User: The target is a phenylacetic acid degradation protein from Fervidicoccus fontis, and the binder is a nanobody.

Target sequence: MSEAINKSEIREKIIEALKGVYDPEIPVNIYDLGLIYEIQVNDDMSVYIRMGLTTPFCPMVSSIVSVVEEEVEKKLSSLGFKKVYVDIDISKPWSAKMITKEGREQLKSIYGYDIVEEMIKREEEMMSSEKT

Starting nanobody: QVQLVESGGGLVQAGGSLRLSCAASGINIKLYSMAWYRQDPGKQRALVARIYVLGSIVYDDSVKGRFTISRDNAKNTVHLQMNSLKPEDTAVYYCNAYDGPLGENYWGQGTQVTVSS

Predicted complex (target, then binder):
């Protein structure tokens, strides 16, 4: 009888599931957007995920949460996991700087240029304008 | 210069159908989230349907099962097939293009849809 769940292997399966979930406005998966802040695999066979949003008042948030819950539950269903809890954390604003190297390359492939560089530039310009 | 030109509006009896078209120039619509909005007199524009860059679709609850949004990337056009029309569907309908990464919006001039009882 296994007394301990291999939490590292379970975490890897969760990340694989999250890479199948896409932002509706930026065509990259939510993991490579840098939106996943915490993944916690609990001893009671539950999972906690804390994640952000690309905009603080996204009208698609409940749909995204439902898809995250469904995909992670599906990935872990044969392993006895029962419940996935998703918490939305907008306490700090998301930035295009949080996009992973893989996400940046996917966006470059889709748009035909390094659009993340332009996103960062526009974010910095907006921050400068707000200070004056 | 970006232009979105709607067509296909008009007067139709309840239960009828219309097909709205939006012809885009100055942008490649495959890189944009494309949508149809409606506007009632004295109110703000409201989302009717959106098709995202990767093909997922959202509908307002009032039109689910009756309206279908689609895009033709080769012709650079977006369509709204409007079936089983009701008098409450009467509004001006607008085409919208949205660049999610850069936050840019473009709007058409609108086309009137009038559904008589």
């Amino acid at each position: 009888m296994s007394e301990a769940i291999n939490k590292s292997e379970i975490r890897e399966k969760i990340i694989e599931a999250l890479k199948g979930v896409y932002d509706p406005e930026i065509p990259v998966n939510i993991y490579d957007l840098g939106l996943i802040y915490e993944i916690q695999v609990n001893d009671d066979m539950s999972v906690y995920i804390r994640m952000g949003l690309t905009t603080p008042f996204c009208p698609m948030v409940s749909s995204i949460v439902s898809v995250v819950e469904e995909e992670v539950e599906k990935k872990l269903s044969s392993l006895g996991f029962k419940k996935v809890y998703v918490d939305i954390d907008i306490s700090k604003p998301w930035s295009a700087k949080m996009i992973t190297k893989e996400g940046r390359e996917q966006l470059k492939s889709i748009y035909g240029y390094d659009i993340v560089e332009e996103m960062i530039k526009r974010e910095e310009e907006m921050m400068s304008s707000e200070k004056t | 210069q970006v232009q979105l030109v709607e067509s296909g509006g008009g007067l139709v009896q309840a239960g009828g159908s219309l097909r709205l078209s939006c012809a885009a120039s100055g942008i490649n619509i495959k890189l944009y989230s494309m949508a149809w909005y409606r506007q009632d007199p004295g109110k703000q524009r409201a989302l009717v349907a959106r098709i995202y860059v990767l093909g997922s679709i959202v509908y307002d609850d009032s039109v689910k099962g009756r309206f279908t949004i689609s895009r033709d990337n080769a012709k650079n056009t977006v369509h709204l097939q409007m079936n089983s029309l009701k008098p409450e569907d009467t509004a001006v309908y607008y085409c919208n293009a949205y660049d999610g990464p850069l936050g840019e919006n473009y709007w058409g001039q609108g086309t009137q849809v009038t559904v008589s009882s």

Where is the site?

Model: It spans target loops, including Y22 to P27, and helical residues such as Y111, I115, M119 and R122. All structures and binding effects here are predicted by computation, not measured in a laboratory. Numbering is sequential along each chain, with no antibody scheme.

User: Taking this nanobody as the baseline, what does L31F do?

Model: L31, in CDR1, rests against target Y111. The mutation gives a predicted loss. Phenylalanine keeps that contact and adds target I110, so contacts alone don't explain the result.

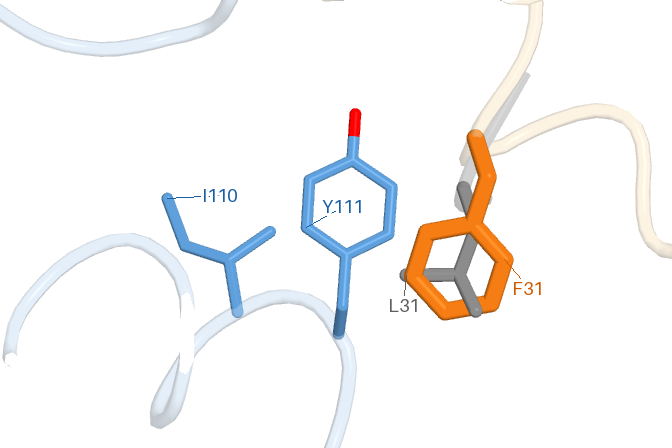
L31F beside target I110 and Y111, with the old side chain gray, the new one orange and target residues blue. Only one of the repeated predictions is pictured each time, with dashes for its possible hydrogen bonds; some don't hold up in repeat predictions, and the text doesn't count them.

User: What about G100I/L102A?

Model: In CDR3, G100 grazes target E25 and I26, while L102 packs against target I115, E118, M119 and R122 and hydrogen-bonds to R122 through its backbone. Computed binding goes down sharply, with no reliable pose. Alanine may surrender valuable packing, but the two effects can't be separated.

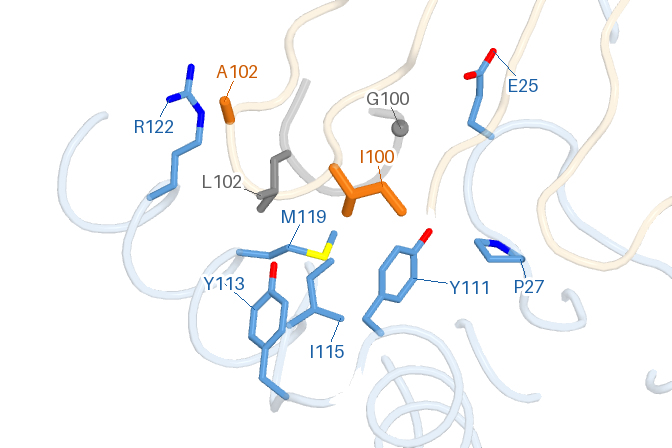
G100I/L102A with target E25, I115, M119 and R122.

User: And Y98H?

Model: Y98, in CDR3, lies against target E25. Predicted affinity is about the same, and the baseline stays. Histidine hardly reaches E25, suggesting this contact contributes little.

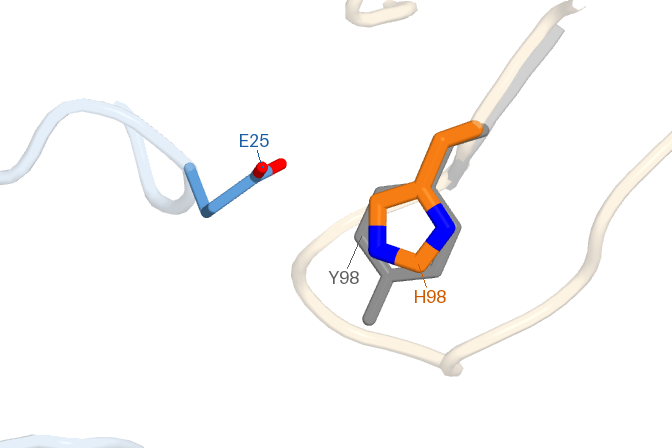
Y98H beside target E25.

User: What happens with L31G?

Model: This removes the leucine touching target Y111. The predicted loss is large, and the mutant can't be placed confidently. Glycine offers no side chain for packing and may loosen CDR1.

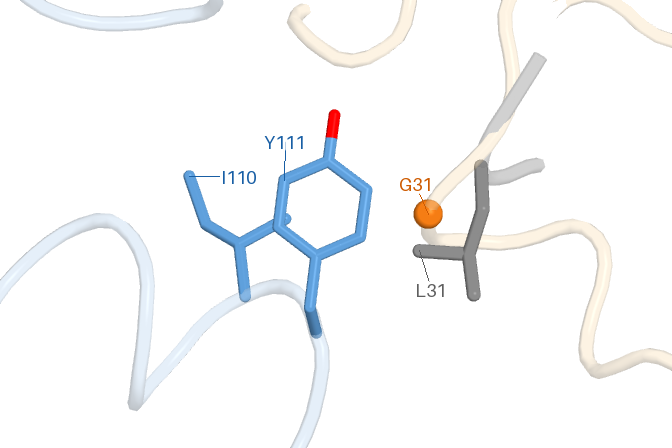
L31G near target I110 and Y111.

User: How does P101V fare?

Model: P101, in CDR3, sits among target I26, Y111, I115 and M119. Predicted affinity is lower, and the pose is uncertain. Valine is also hydrophobic, so proline's shape or backbone restraint probably matters.

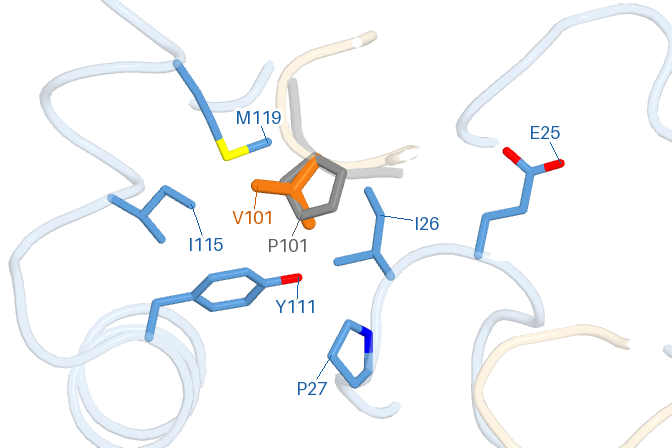
P101V among target I26, Y111, I115 and M119.

User: What does Y98F do?

Model: It alters the ring against target E25. Computed binding is essentially unchanged, so tyrosine stays. Phenylalanine keeps the contact, and the hydroxyl appears dispensable.

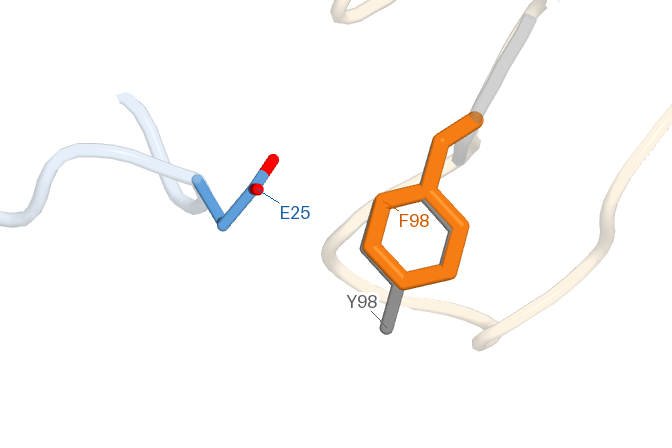
Y98F beside target E25.

User: And L54D?

Model: L54, in CDR2, touches target Y22. The mutation brings a predicted gain, making this mutant the baseline. D54 packs against target P24 instead, and binder V53 and D54 both form backbone-to-backbone hydrogen bonds with that proline. V53 also shifts from target P27 to E25. The shorter, polar side chain may let the two backbones settle together.

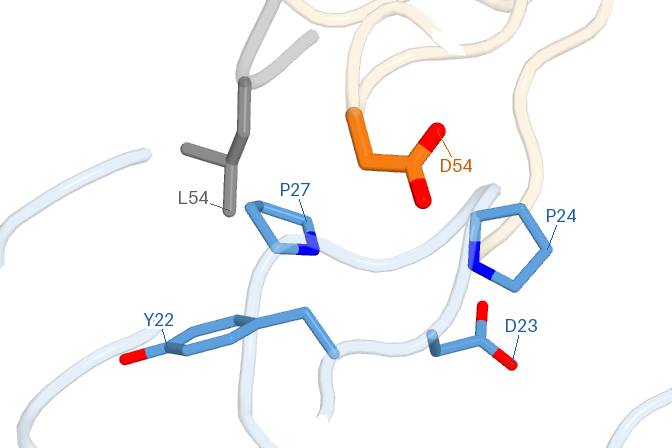
L54D with target Y22, D23, P24 and P27.

User: What about V53Y next door?

Model: V53 has that backbone bond to target P24 and leans on E25. Computed binding goes down. Tyrosine packs along target P24 to P27 and hydrogen-bonds to the backbone of D23 and I26, but both binder backbone bonds to P24 disappear, along with D54's packing. The bulky ring probably disrupts a pairing worth more than its new contacts.

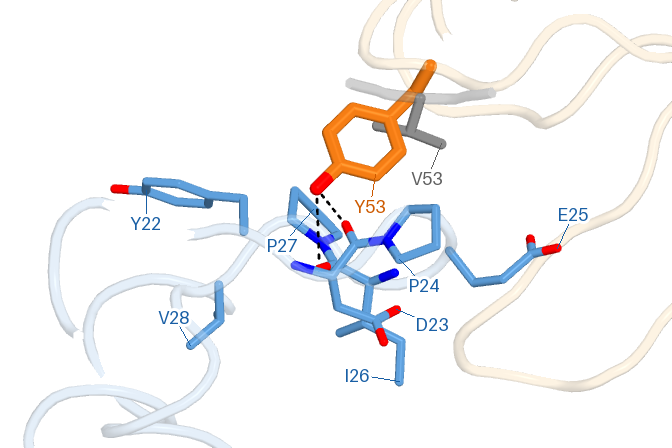
V53Y along target residues Y22 to V28.

User: How does S33E/V58I do?

Model: S33 in CDR1 only brushes target E25, and V58 in CDR2 now has little contact with target M60. Predicted affinity is far lower, with no dependable pose. Repulsion between the new glutamate and E25 is plausible, though neither mutation is isolated.

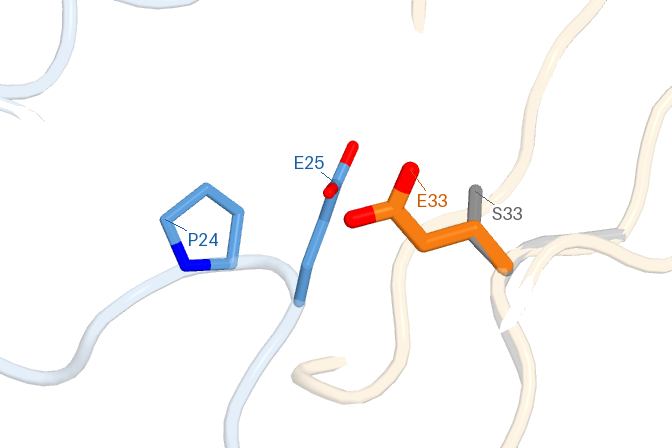
S33E near target P24 and E25, with the mutant laid onto the baseline's pose.

User: And V58E/D99F?

Model: V58 skims target M60, and D99 in CDR3 has no steady partner. Computed binding goes up, and both mutations join the baseline. E58 meets target P59, while F99 packs against target Y111 and I115. An aromatic ring should suit that hydrophobic patch, but either mutation could be responsible.

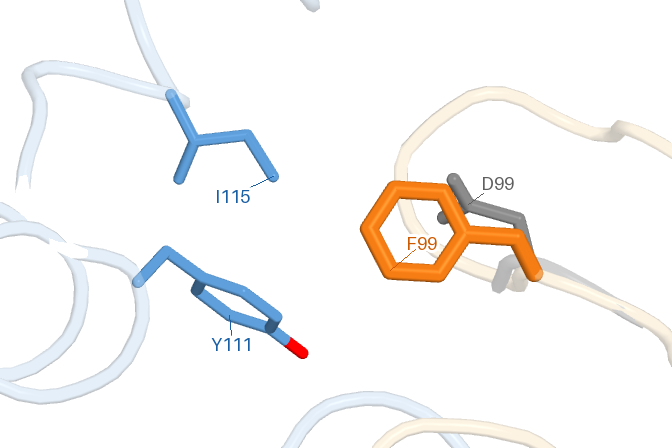
D99F beside target Y111 and I115.

User: What happens with V53P/G100D?

Model: V53 bonds to the target's P24 backbone and contacts E25, which binder G100 grazes. A large predicted loss follows, leaving the pose unresolved. Proline lacks the amide hydrogen needed to donate a backbone bond, and aspartate may repel E25. Either could account for it.

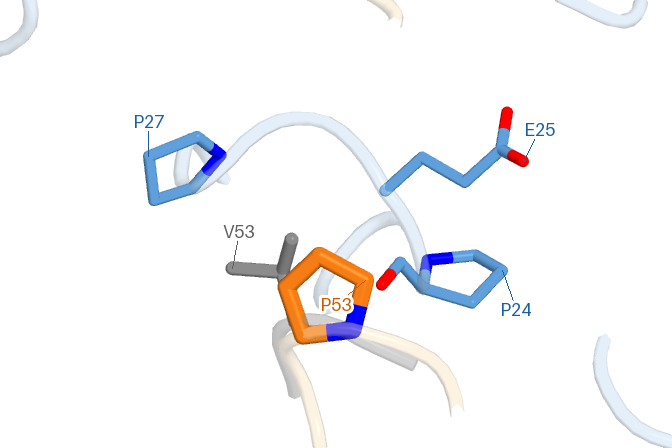
V53P with target P24, E25 and P27.

User: What about G100K?

Model: G100 makes only glancing contact with target E25. Predicted affinity is higher, and this mutant becomes the baseline. Lysine lies along target E25, I26 and T54, hydrogen-bonding to T55 and the T54 backbone, while binder Y98 loses its E25 contact. Its length probably brings the threonines within reach, and its positive charge may suit the nearby glutamate.

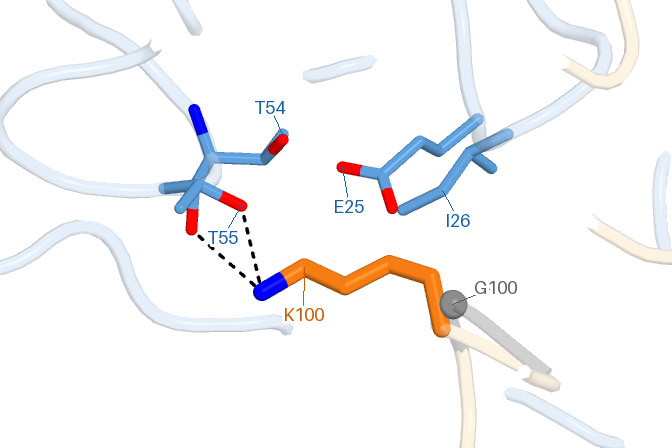
G100K with target E25, I26, T54 and T55.

User: And S33D?

Model: S33 scarcely touches target E25. Computed binding goes down steeply, and no convincing pose emerges. As with the mutant carrying S33E, an acid beside E25 is a likely cause, and here the mutation acts alone.

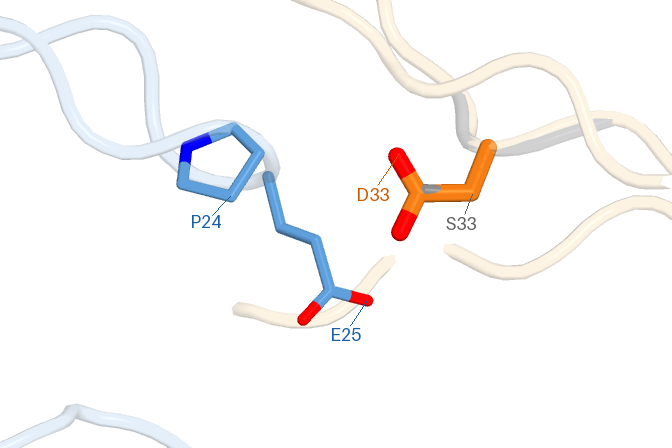
S33D near target P24 and E25, with the mutant laid onto the baseline's pose.

User: What does P101F do?

Model: P101 now contacts target I115 and M119. The result is a large predicted loss. Phenylalanine reaches target E25, I26, T54, W94 and M119, but binder K100 loses its I26 contact and binder E104 loses its salt bridge to target R122. As with valine, replacing proline may disturb the shape of CDR3.

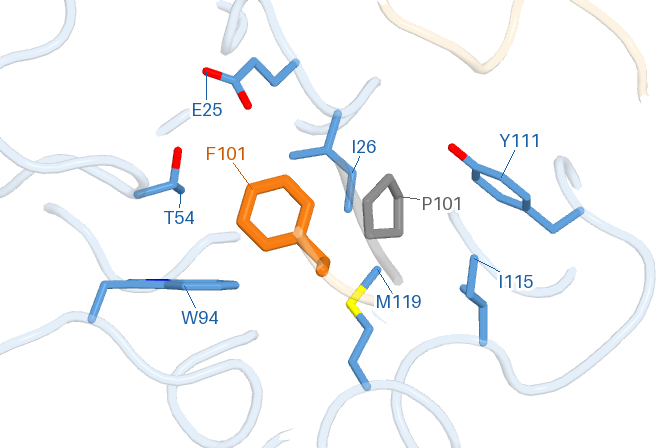
P101F among target E25, I26, T54, W94 and M119.

User: How about F99W/L102D?

Model: F99 rests on target Y111 and I115, and L102 on target I115, E118, M119 and R122. Predicted affinity is much lower, without a trustworthy pose. Aspartate puts a charge against hydrophobic residues and near E118, and tryptophan may be too large, but their shares are unknown.

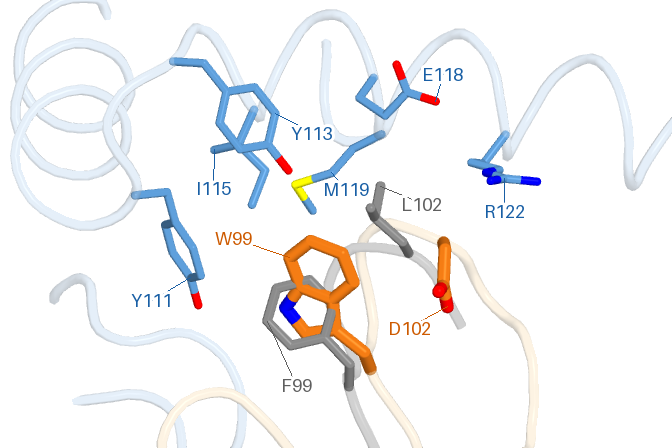
F99W/L102D with target Y111, I115, E118, M119 and R122.

User: And D54L/F99D?

Model: This restores two starting residues, replacing D54 at target P24 and F99 at target Y111 and I115. Computed binding goes down a long way. L54 contacts target Y22 and P27 without the backbone bond, and D99 barely reaches Y111. Binder V53 moves from target E25 back to P27, and binder L102 loses target M119. This suggests D54 and F99 matter as a pair, without separating them.

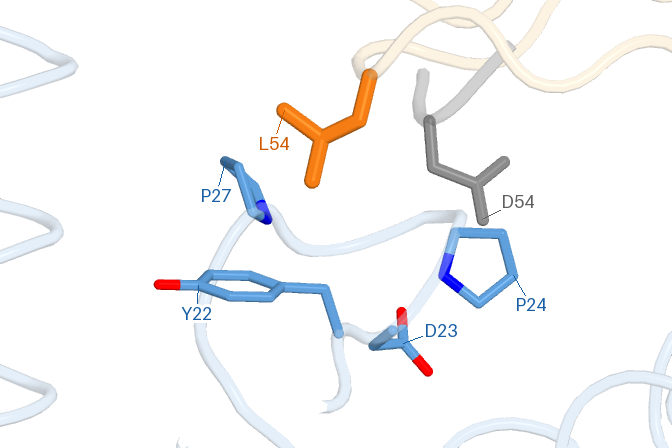
D54L with target Y22, D23, P24 and P27.

User: What happens with S33D/F99R?

Model: S33 brushes target E25, while F99 covers target Y111 and I115. There is a large predicted loss, with no clear placement. S33D alone does similar damage, so this says little about arginine.

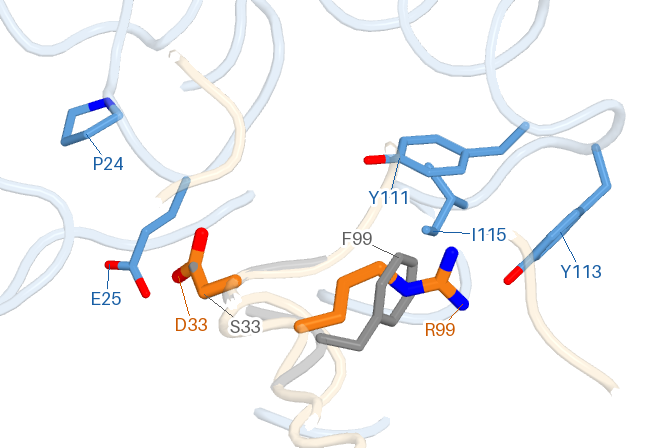
S33D/F99R near target E25, Y111 and I115, with the mutant laid onto the baseline's pose.

User: Which design comes out best overall?

Model: The one carrying L54D/V58E/D99F/G100K. Its predicted affinity is far higher than the starting nanobody's, and its interface is modelled with moderate confidence.

Final nanobody: QVQLVESGGGLVQAGGSLRLSCAASGINIKLYSMAWYRQDPGKQRALVARIYVDGSIEYDDSVKGRFTISRDNAKNTVHLQMNSLKPEDTAVYYCNAYFKPLGENYWGQGTQVTVSS

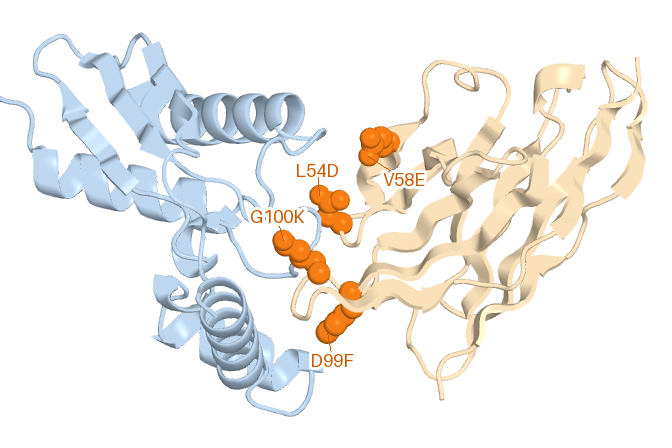
The final complex, with the target pale blue, the binder pale orange and side chains that differ from the start as orange spheres.

User: What does this target want from a binder?

Model: In CDR2, the predictions favor compact V53 and D54, whose backbones pair with target P24. Aromatic Y52 packs alongside them against target P24, E25 and M60, though it is never varied. Binder E58 touches target P59, but its own contribution is unknown.

In CDR3, they favor a long, positive K100 reaching target T54 and T55. Aromatic F99, rigid P101 and hydrophobic L102 cover the target's helical surface around Y111, I115 and M119, and binder E104 forms a salt bridge with target R122. In CDR1, leucine at 31 suits target Y111 better than phenylalanine or glycine. Binder position 98 tolerates histidine or phenylalanine.

The predictions disfavor an acid at binder position 33, tyrosine at 53, and valine or phenylalanine at 101. Proline at 53, isoleucine or aspartate at 100, and alanine or aspartate at 102 are also suspect, though seen only in double mutants. Overall, they favor added contacts that preserve the CDR2 backbone pairing and the CDR3 hydrophobic packing.